The starting design is a nanobody that sits against a helical face of its target, an RNA 2',3'-cyclic phosphodiesterase from an unclassified Marinobacter. Every structure here is modelled, and every effect on binding is a computer's judgment of the interface rather than a measurement.

Target sequence: MRLFIGLALPAEIKQQVLATQHRCSGARWQNANQLHLTLNFIGQVAEDQAPALCNLVSDFSFTPFSLQLAGAGRFGSHALWLGVVPEEPVIQLYLALRHRLEAQGWPTERRRFRPHITVARLGRDSDCSHYLEVQREFRSVLFGVHQVALFASTQGPQGSQYEVIARSEEPMPPF

Starting nanobody: QVQLVESGGGLVQPGRSLRLSCAASGYNIGNHLVAWYRQAPGKQRELVASILTPSYTVYADSVKGRFTISRDNGKNTVYLQMNSLKPEDTAVYYCNVALYDYWGQGTQVTVSS

In silico complex, binder last:
Amino acid sequence: MRLFIGLALPAEIKQQVLATQHRCSGARWQNANQLHLTLNFIGQVAEDQAPALCNLVSDFSFTPFSLQLAGAGRFGSHALWLGVVPEEPVIQLYLALRHRLEAQGWPTERRRFRPHITVARLGRDSDCSHYLEVQREFRSVLFGVHQVALFASTQGPQGSQYEVIARSEEPMPPF
Amino acid sequence: QVQLVESGGGLVQPGRSLRLSCAASGYNIGNHLVAWYRQAPGKQRELVASILTPSYTVYADSVKGRFTISRDNGKNTVYLQMNSLKPEDTAVYYCNVALYDYWGQGTQVTVSS
């Protein structure tokens, strides 16, 4: 099973992201079911080891925080993305989960974590300069981050397909 | 400038206890994820414990029930209480502030008869 930990987005936020989409030659736009924020990539996991990761995620809890999608960028010729603010709570969430993975002996990524929402996959001939100009000042409404999820990834005719196979505990409201 | 200074290491007999301290200066670490790592000769550095809040701690299986991580934000310091020490706990212990990837110089712990 190909697994990662991430944030599912509220439906209203997904609609605001989809509304930014406009013609960008060579780009393959993500659909609503593909939009997410990846925290910890795990990779290929044997089916008999997946329950341990499900338990790790299900037993995880954190103090909820507010987030906003903000700005646009690209990673080379691979991906077009929207950023988030503030980044620090998301990075701390990633690091807390990384420590849990390390404590159970899971291999973890060493690359710098850059919180983002991939909105399109790019080819070498993609031209997204207009999108980047228009969406430089993009801001979503504020939304709450209350849970992390364990996603299973499969390949389908329209690209990657994602299924949530575990969710963290929902905290009691602090108010 | 942020500095992390570990202290409290030493040579002890098996079954004894040590308390490591990681004192931070130049930055308030009170709301940050702080970890202890260790590295034994010829081995990769491994996570020992981490803390965000008193109720939000992580321990490696090899130290669970023997080691306790804690923090005193008034002193800008994180502690590792190491009980029932074993020869396999022999390593250099490093303090790490995860968000900025800041490391101390480490403190040697040696558990030997």

Numbering runs sequentially along each chain, without an antibody scheme. In CDR1, the binder's Leu33 rests on the target's Leu95, Ala96 and His99. In CDR2, Ser50 hydrogen-bonds to target His99, Tyr56 lies against target Phe60 and Ala96, and Val58 meets target Arg100. In CDR3, Ala98 touches target Leu95, while Leu99 covers target Glu88 and Ile91. From the framework, Tyr37 hydrogen-bonds to target Glu102, and Leu47 leans on target His99, Glu102 and Ala103.

Each variant is made from the best design so far and compared with it. Swapped residues always belong to the binder.

Ala35 in CDR1 only grazes the target's His99. What does Ala35Asn do?

Prediction: The variant ranks far worse, and the model cannot place it reliably on the target. A larger, polar side chain may not fit so close to the histidine.

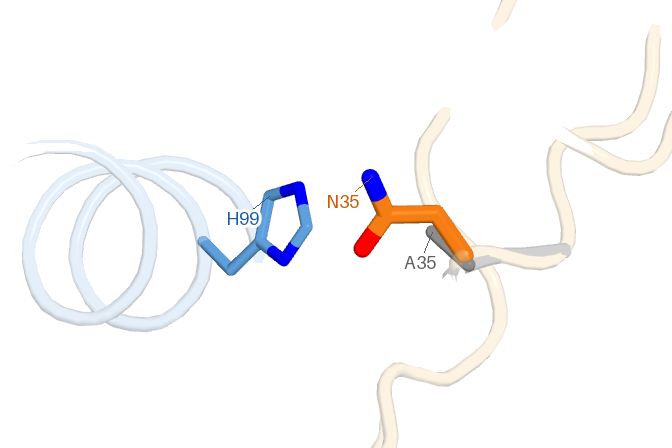
Ala35Asn is laid onto the earlier pose beside target His99, with the old side chain gray, the new one orange and the target blue. Each close-up shows one of several predicted models, with close polar atoms joined by dashes; the text counts only contacts that most of the models share.

Leu33 lies across the target's Leu95, Ala96 and His99. How does Leu33Tyr fare?

Prediction: It is expected to destabilize the complex severely, and no dependable binding position emerges. Leucine probably matches this largely nonpolar patch better than a long, rigid ring does.

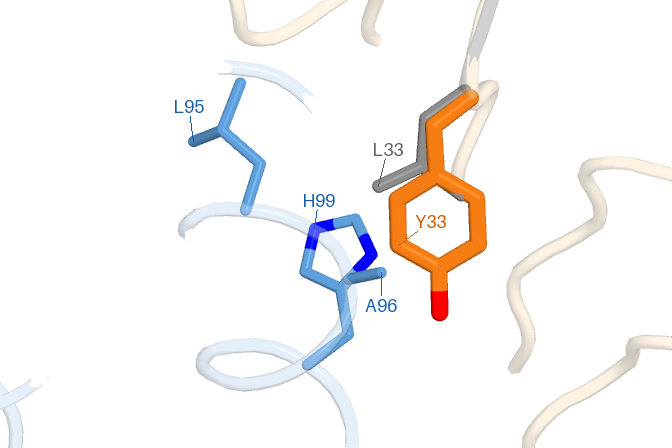
Leu33Tyr is overlaid on the earlier pose with target Leu95, Ala96 and His99.

Ser50 both touches and hydrogen-bonds to the target's His99. What follows from Ser50Leu?

Prediction: Predicted affinity decreases sharply, and the docking becomes uncertain. Leucine has no hydroxyl to offer the histidine, and its bulk may crowd the site.

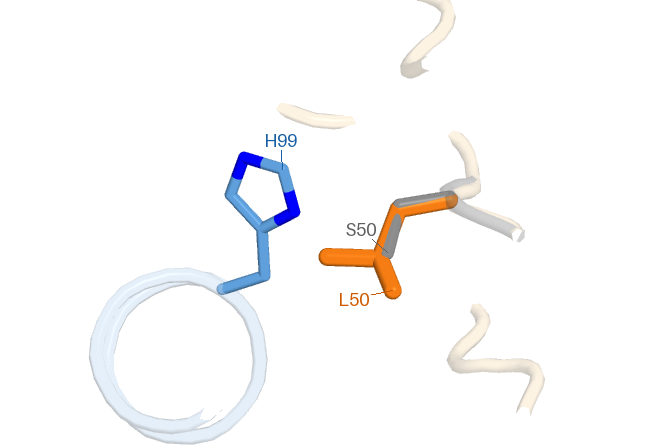
Ser50Leu is superimposed on the earlier pose next to target His99.

In CDR2, Thr57 has no lasting contact with the target, while Val58 rests against target Arg100. What happens with Thr57Tyr and Val58Leu together?

Prediction: The pair is strongly disfavored by the calculation, which settles on no trustworthy arrangement. Both side chains grow, and either could disturb the fit.

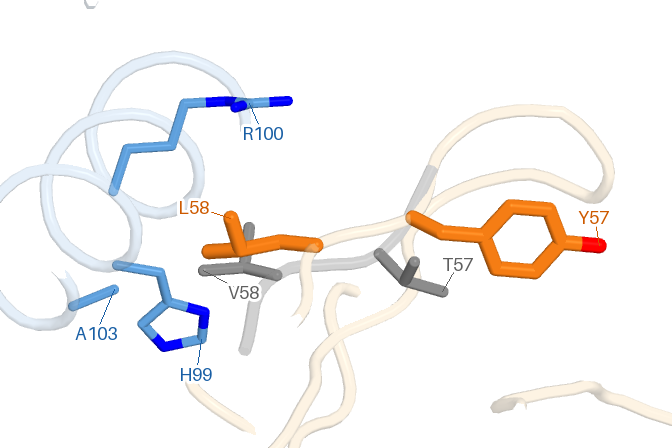
Thr57Tyr and Val58Leu appear with target His99, Arg100 and Ala103.

Asn31 in CDR1 brushes the target's Gln92, and Leu33 covers target Leu95, Ala96 and His99. What is the effect of Asn31Gly with Leu33Ala?

Prediction: This variant underperforms badly in silico and has no clear placement. Alanine would leave much of the leucine's patch uncovered, though the glycine could also contribute by loosening the loop.

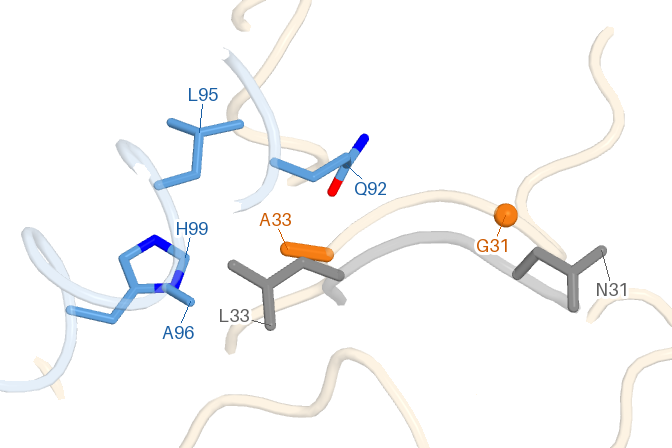
Asn31Gly and Leu33Ala are shown near target Gln92, Leu95, Ala96 and His99.

Ser50 bonds to the target's His99, and Val58 touches target Arg100. How do Ser50Asn and Val58Glu compare?

Prediction: They rank far worse, leaving the binding geometry unresolved. Asparagine can hydrogen-bond and glutamate could pair with arginine, but such partnerships need the right reach and angle. Either swap may be at fault.

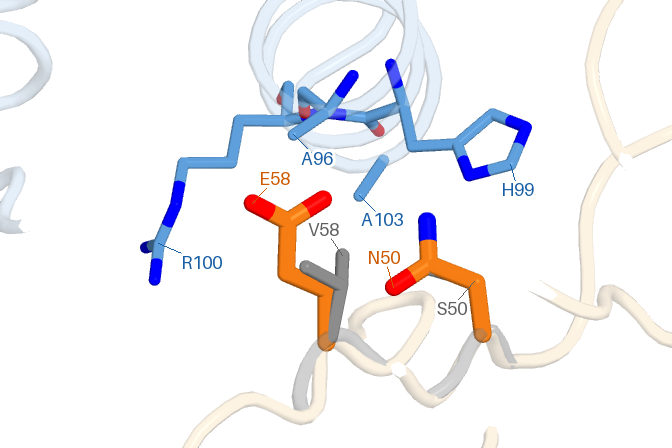
Ser50Asn and Val58Glu are laid onto the earlier pose with target Ala96, His99, Arg100 and Ala103.

Leu52 in CDR2 skims the target's Gln92, and Leu99 sits on target Glu88 and Ile91. What comes of Leu52Gly plus Leu99Val?

Prediction: A large destabilization is predicted, with no convincing model of the complex. Both swaps remove nonpolar surface, which may matter at either site.

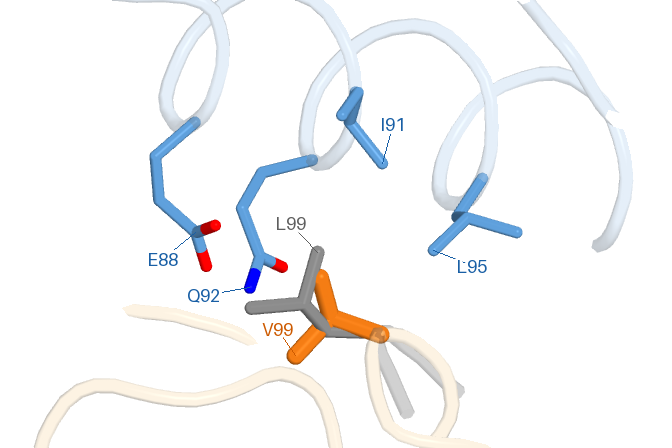
Leu99Val is drawn with target Glu88, Ile91, Gln92 and Leu95.

What if Val58, the neighbor of target Arg100, changes alone, as Val58Met?

Prediction: The calculation heavily disfavors it and cannot dock it with assurance. Methionine is also nonpolar, so valine's compact, branched shape seems to count.

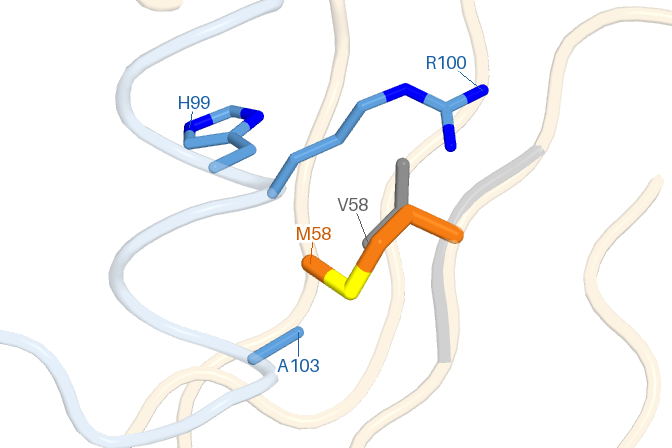
Val58Met is overlaid on the earlier pose near target His99, Arg100 and Ala103.

Ala35 lies at the edge of the target's His99, and Leu99 contacts target Glu88 and Ile91. What do Ala35Ser and Leu99Lys do?

Prediction: Computed affinity falls steeply, and the binder's position is in doubt. Lysine might reach the glutamate, but it would bring charge to the nonpolar isoleucine. The serine's share is unknown.

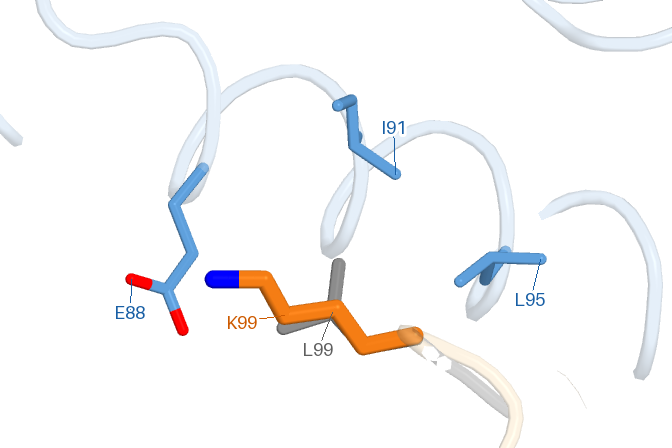
Leu99Lys is superimposed on the earlier pose with target Glu88, Ile91 and Leu95.

Neither Thr53 nor Ser55 in CDR2 touches the target consistently. How does Thr53Ser with Ser55Arg fare?

Prediction: It ranks better and becomes the best design so far, so both swaps carry forward. Neither new residue makes a lasting contact, and the contacts leave the gain unexplained.

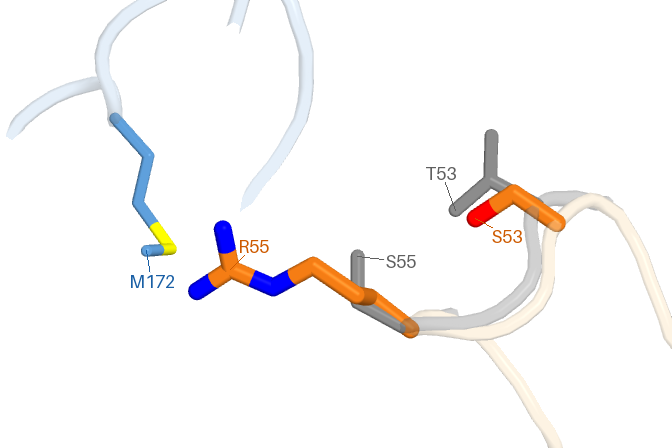
Thr53Ser and Ser55Arg are shown with target Met172.

Ser50 still bonds to the target's His99, while Arg55 has no regular partner. What happens with Ser50Leu and Arg55Ser?

Prediction: The variant underperforms by a wide margin in silico, without a reliable docking. Ser50Leu was damaging alone and could account for this, so little is learned about the arginine.

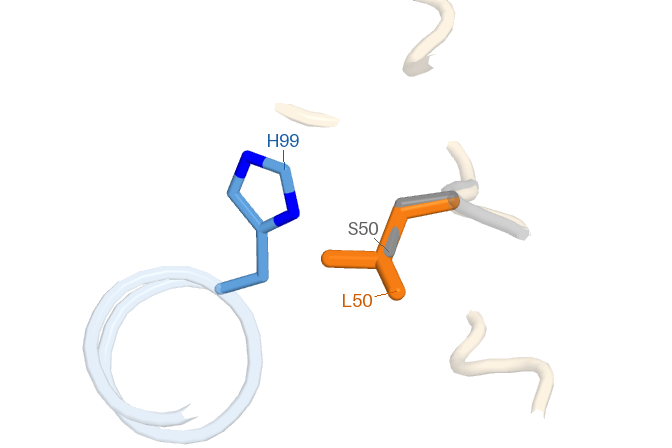
Ser50Leu is laid onto the earlier pose beside target His99.

The binder's Tyr100, in CDR3, makes only glancing contact with the target's Glu88. What does Tyr100Ala do?

Prediction: It is predicted to destabilize the complex greatly, and the placement turns uncertain. So light a contact hardly explains this, but the ring may support the shape of the short CDR3.

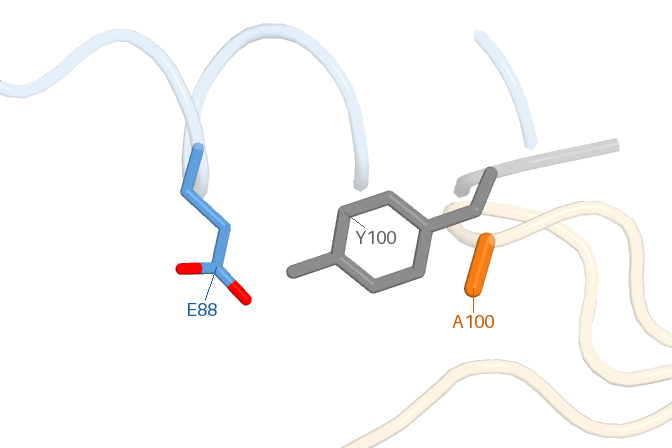
Tyr100Ala appears with target Glu88.

Gly30 in CDR1 has no steady partner on the target. What is the effect of Gly30Ser?

Prediction: It ranks worse. The serine also stays clear of the target. The backbone of binder Asn31 gains a hydrogen bond to target Gln92, while binder Leu47 loses touch with target Glu102. Glycine may permit a loop shape that serine strains.

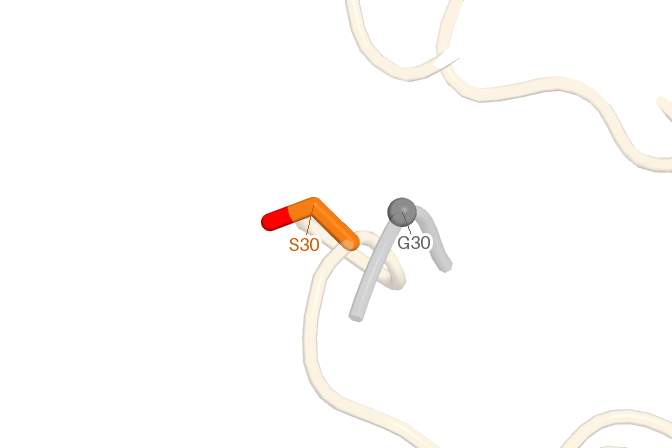
Gly30Ser is shown with no target residue close enough to draw.

In the best design so far, Tyr56 only brushes the target's Ser61 and Arg100. What follows from Tyr56Asn?

Prediction: Predicted affinity increases greatly, and the swap is kept. Asn56 nestles against target Phe60 and Ser61, hydrogen-bonding to the Ser61 backbone and to Arg100. A small polar residue probably lets CDR2 approach this target loop more closely.

The rest of the binder adjusts too. The backbones of Arg55 and Asn31 bond to target Ser61 and Gln92 respectively, and His32 settles against that glutamine. Tyr37 and Leu47 let go of target Glu102, and Leu47 also leaves target Ala103.

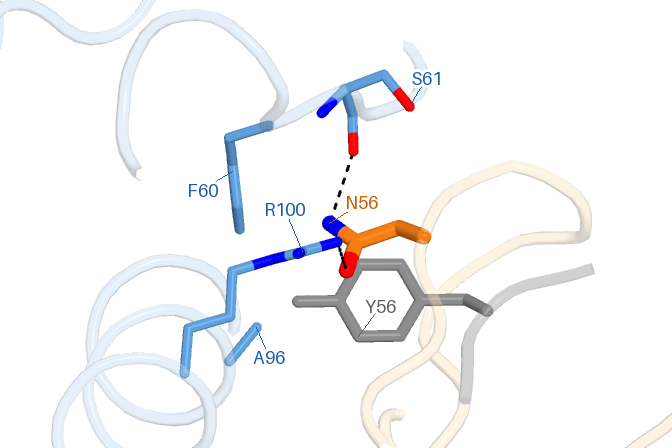
Tyr56Asn is drawn with target Phe60, Ser61, Ala96 and Arg100.

Val58 now lies against the target's His99 and Arg100, and Ser50 retains its bond to the histidine. How do Ser50Leu and Val58Thr fare?

Prediction: They are strongly disfavored by the calculation. Leu50 touches target His99 without hydrogen-bonding, and Thr58 only skims target Arg100 and Ala103. Binder Leu33 loses the histidine, and the backbone of binder Thr57 loses a bond to target Arg100. Leucine may be prying the surfaces apart, though threonine's effect cannot be separated.

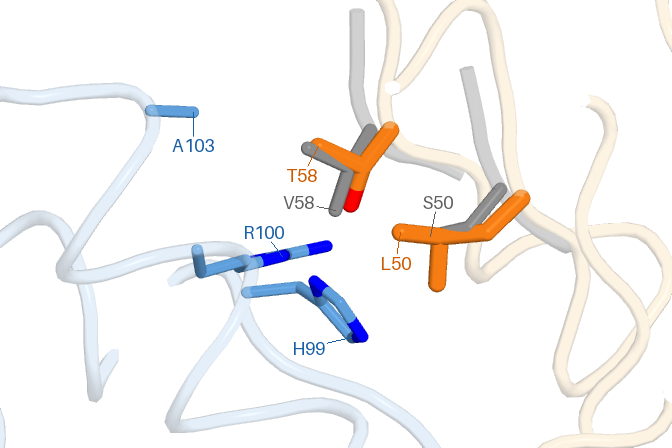
Ser50Leu and Val58Thr appear with target His99, Arg100 and Ala103.

Leu99 currently contacts the target's Glu88, Ile91 and Gln92. What does Leu99Ile do?

Prediction: The ranking is essentially unchanged, and the swap is not adopted. Isoleucine touches the same residues, suggesting that either branched, nonpolar side chain of this size serves.

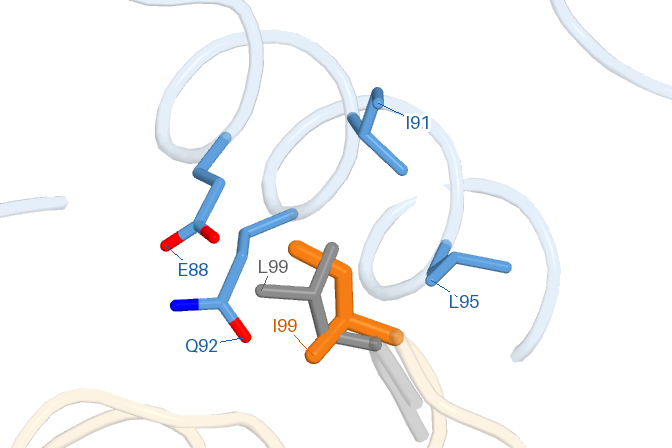
Leu99Ile is shown with target Glu88, Ile91, Gln92 and Leu95.

Leu52 lightly touches the target's Phe60, Phe62, Gln92, Leu93 and Ala96, and Ser53 grazes target Ser61. Arg55 bonds to that serine through its backbone and forms a salt bridge with target Glu169. What comes of Leu52Asn, Ser53Asn and Arg55Ile?

Prediction: The variant ranks far worse. Asn52 keeps only faint contact with target Gln92 and Ala96, while Asn53 and Ile55 hold nothing steadily. Binder residues 31 to 33 lose their hold on target Gln92, and Tyr37 and Leu47 return to target Glu102. The binder seems to rock back toward its earlier position, though no single swap can be blamed.

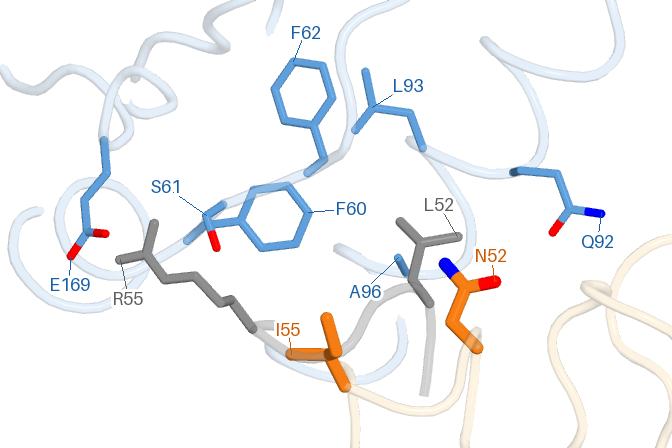
Leu52Asn and Arg55Ile are drawn with target Phe60, Ser61, Phe62, Gln92, Leu93, Ala96 and Glu169.

His32 touches and hydrogen-bonds to the target's Gln92. Asn56 lies on target Phe60 and Ser61, bonding to the Ser61 backbone and Arg100, and Leu99 meets target Glu88, Ile91 and Gln92. What happens with His32Leu, Asn56Thr and Leu99Ile?

Prediction: This combination outperforms the best design so far in silico, and all three swaps are kept. Leu32 only brushes target Glu88 and Gln92. Thr56 keeps the Phe60 contact and the Ser61 backbone bond, and Ile99 rests on target Ile91 and Leu95. Bonds from binder positions 56 and 57 to target Arg100 disappear, as do the Arg55 salt bridge and a bond from binder Tyr100 to target Glu88. Better nonpolar fit may offset these losses, but Leu99Ile was neutral alone and the credit cannot be assigned.

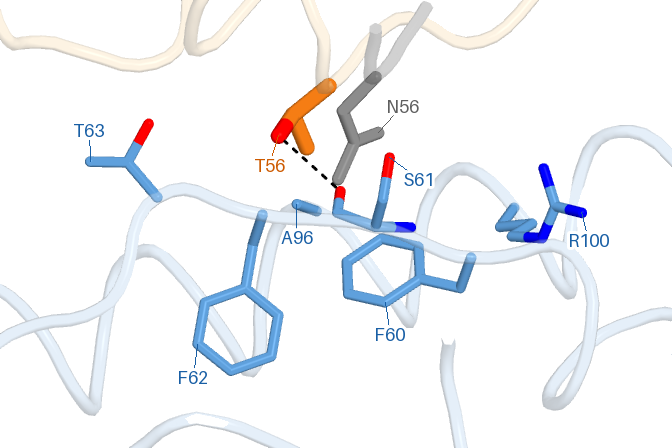
Asn56Thr is shown with target Phe60, Ser61, Phe62, Thr63, Ala96 and Arg100.

That variant is the best overall. It carries His32Leu, Thr53Ser, Ser55Arg, Tyr56Thr and Leu99Ile, ranks far better than the start, and has a confidently modelled interface.

Final nanobody: QVQLVESGGGLVQPGRSLRLSCAASGYNIGNLLVAWYRQAPGKQRELVASILSPRTTVYADSVKGRFTISRDNGKNTVYLQMNSLKPEDTAVYYCNVAIYDYWGQGTQVTVSS

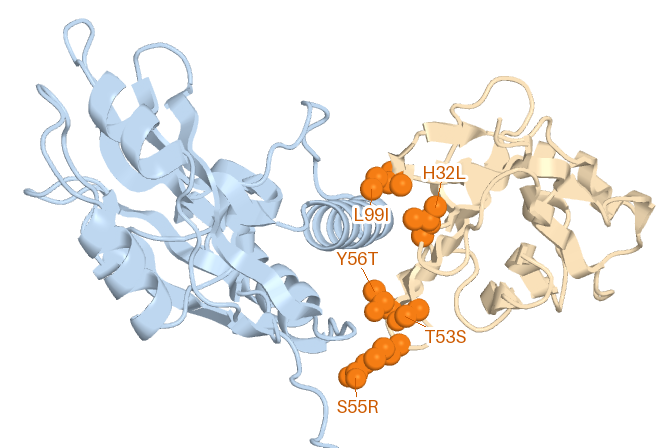
The final complex shows the target in pale blue, the binder in pale orange and the side chains that differ from the start as orange spheres.

The predictions favor a close fit around the target's His99, with Leu33 spanning it and the neighboring Leu95 and Ala96, a small hydrogen-bonding Ser50, and a compact nonpolar Val58 that also meets target Arg100. Framework Tyr37 ends up bonded to the histidine, with Leu47 alongside. Farther along the helix, the calculations favor leucine or isoleucine at binder position 99 over target Ile91, with Ala98 against target Leu95.

At the target's Phe60 to Phe62 loop, they favor a small polar residue at binder position 56, asparagine or threonine, that bonds to the Ser61 backbone. Arg55 adds a backbone bond to that serine and lies against target Phe62. Target Gln92 is held by Leu52 and the backbones of Asn31 and Leu33. Bonds to target Glu102 and Glu169 appear dispensable.

The predictions argue against bulkier residues at binder positions 33, 35, 50 and 58, against a return to tyrosine at 56, and against replacing Gly30 or trimming Tyr100, even though those two have little direct contact. Shrinking Leu33 or Leu52 and putting charge at 58 or 99 also look unfavorable, but were tested only alongside other swaps.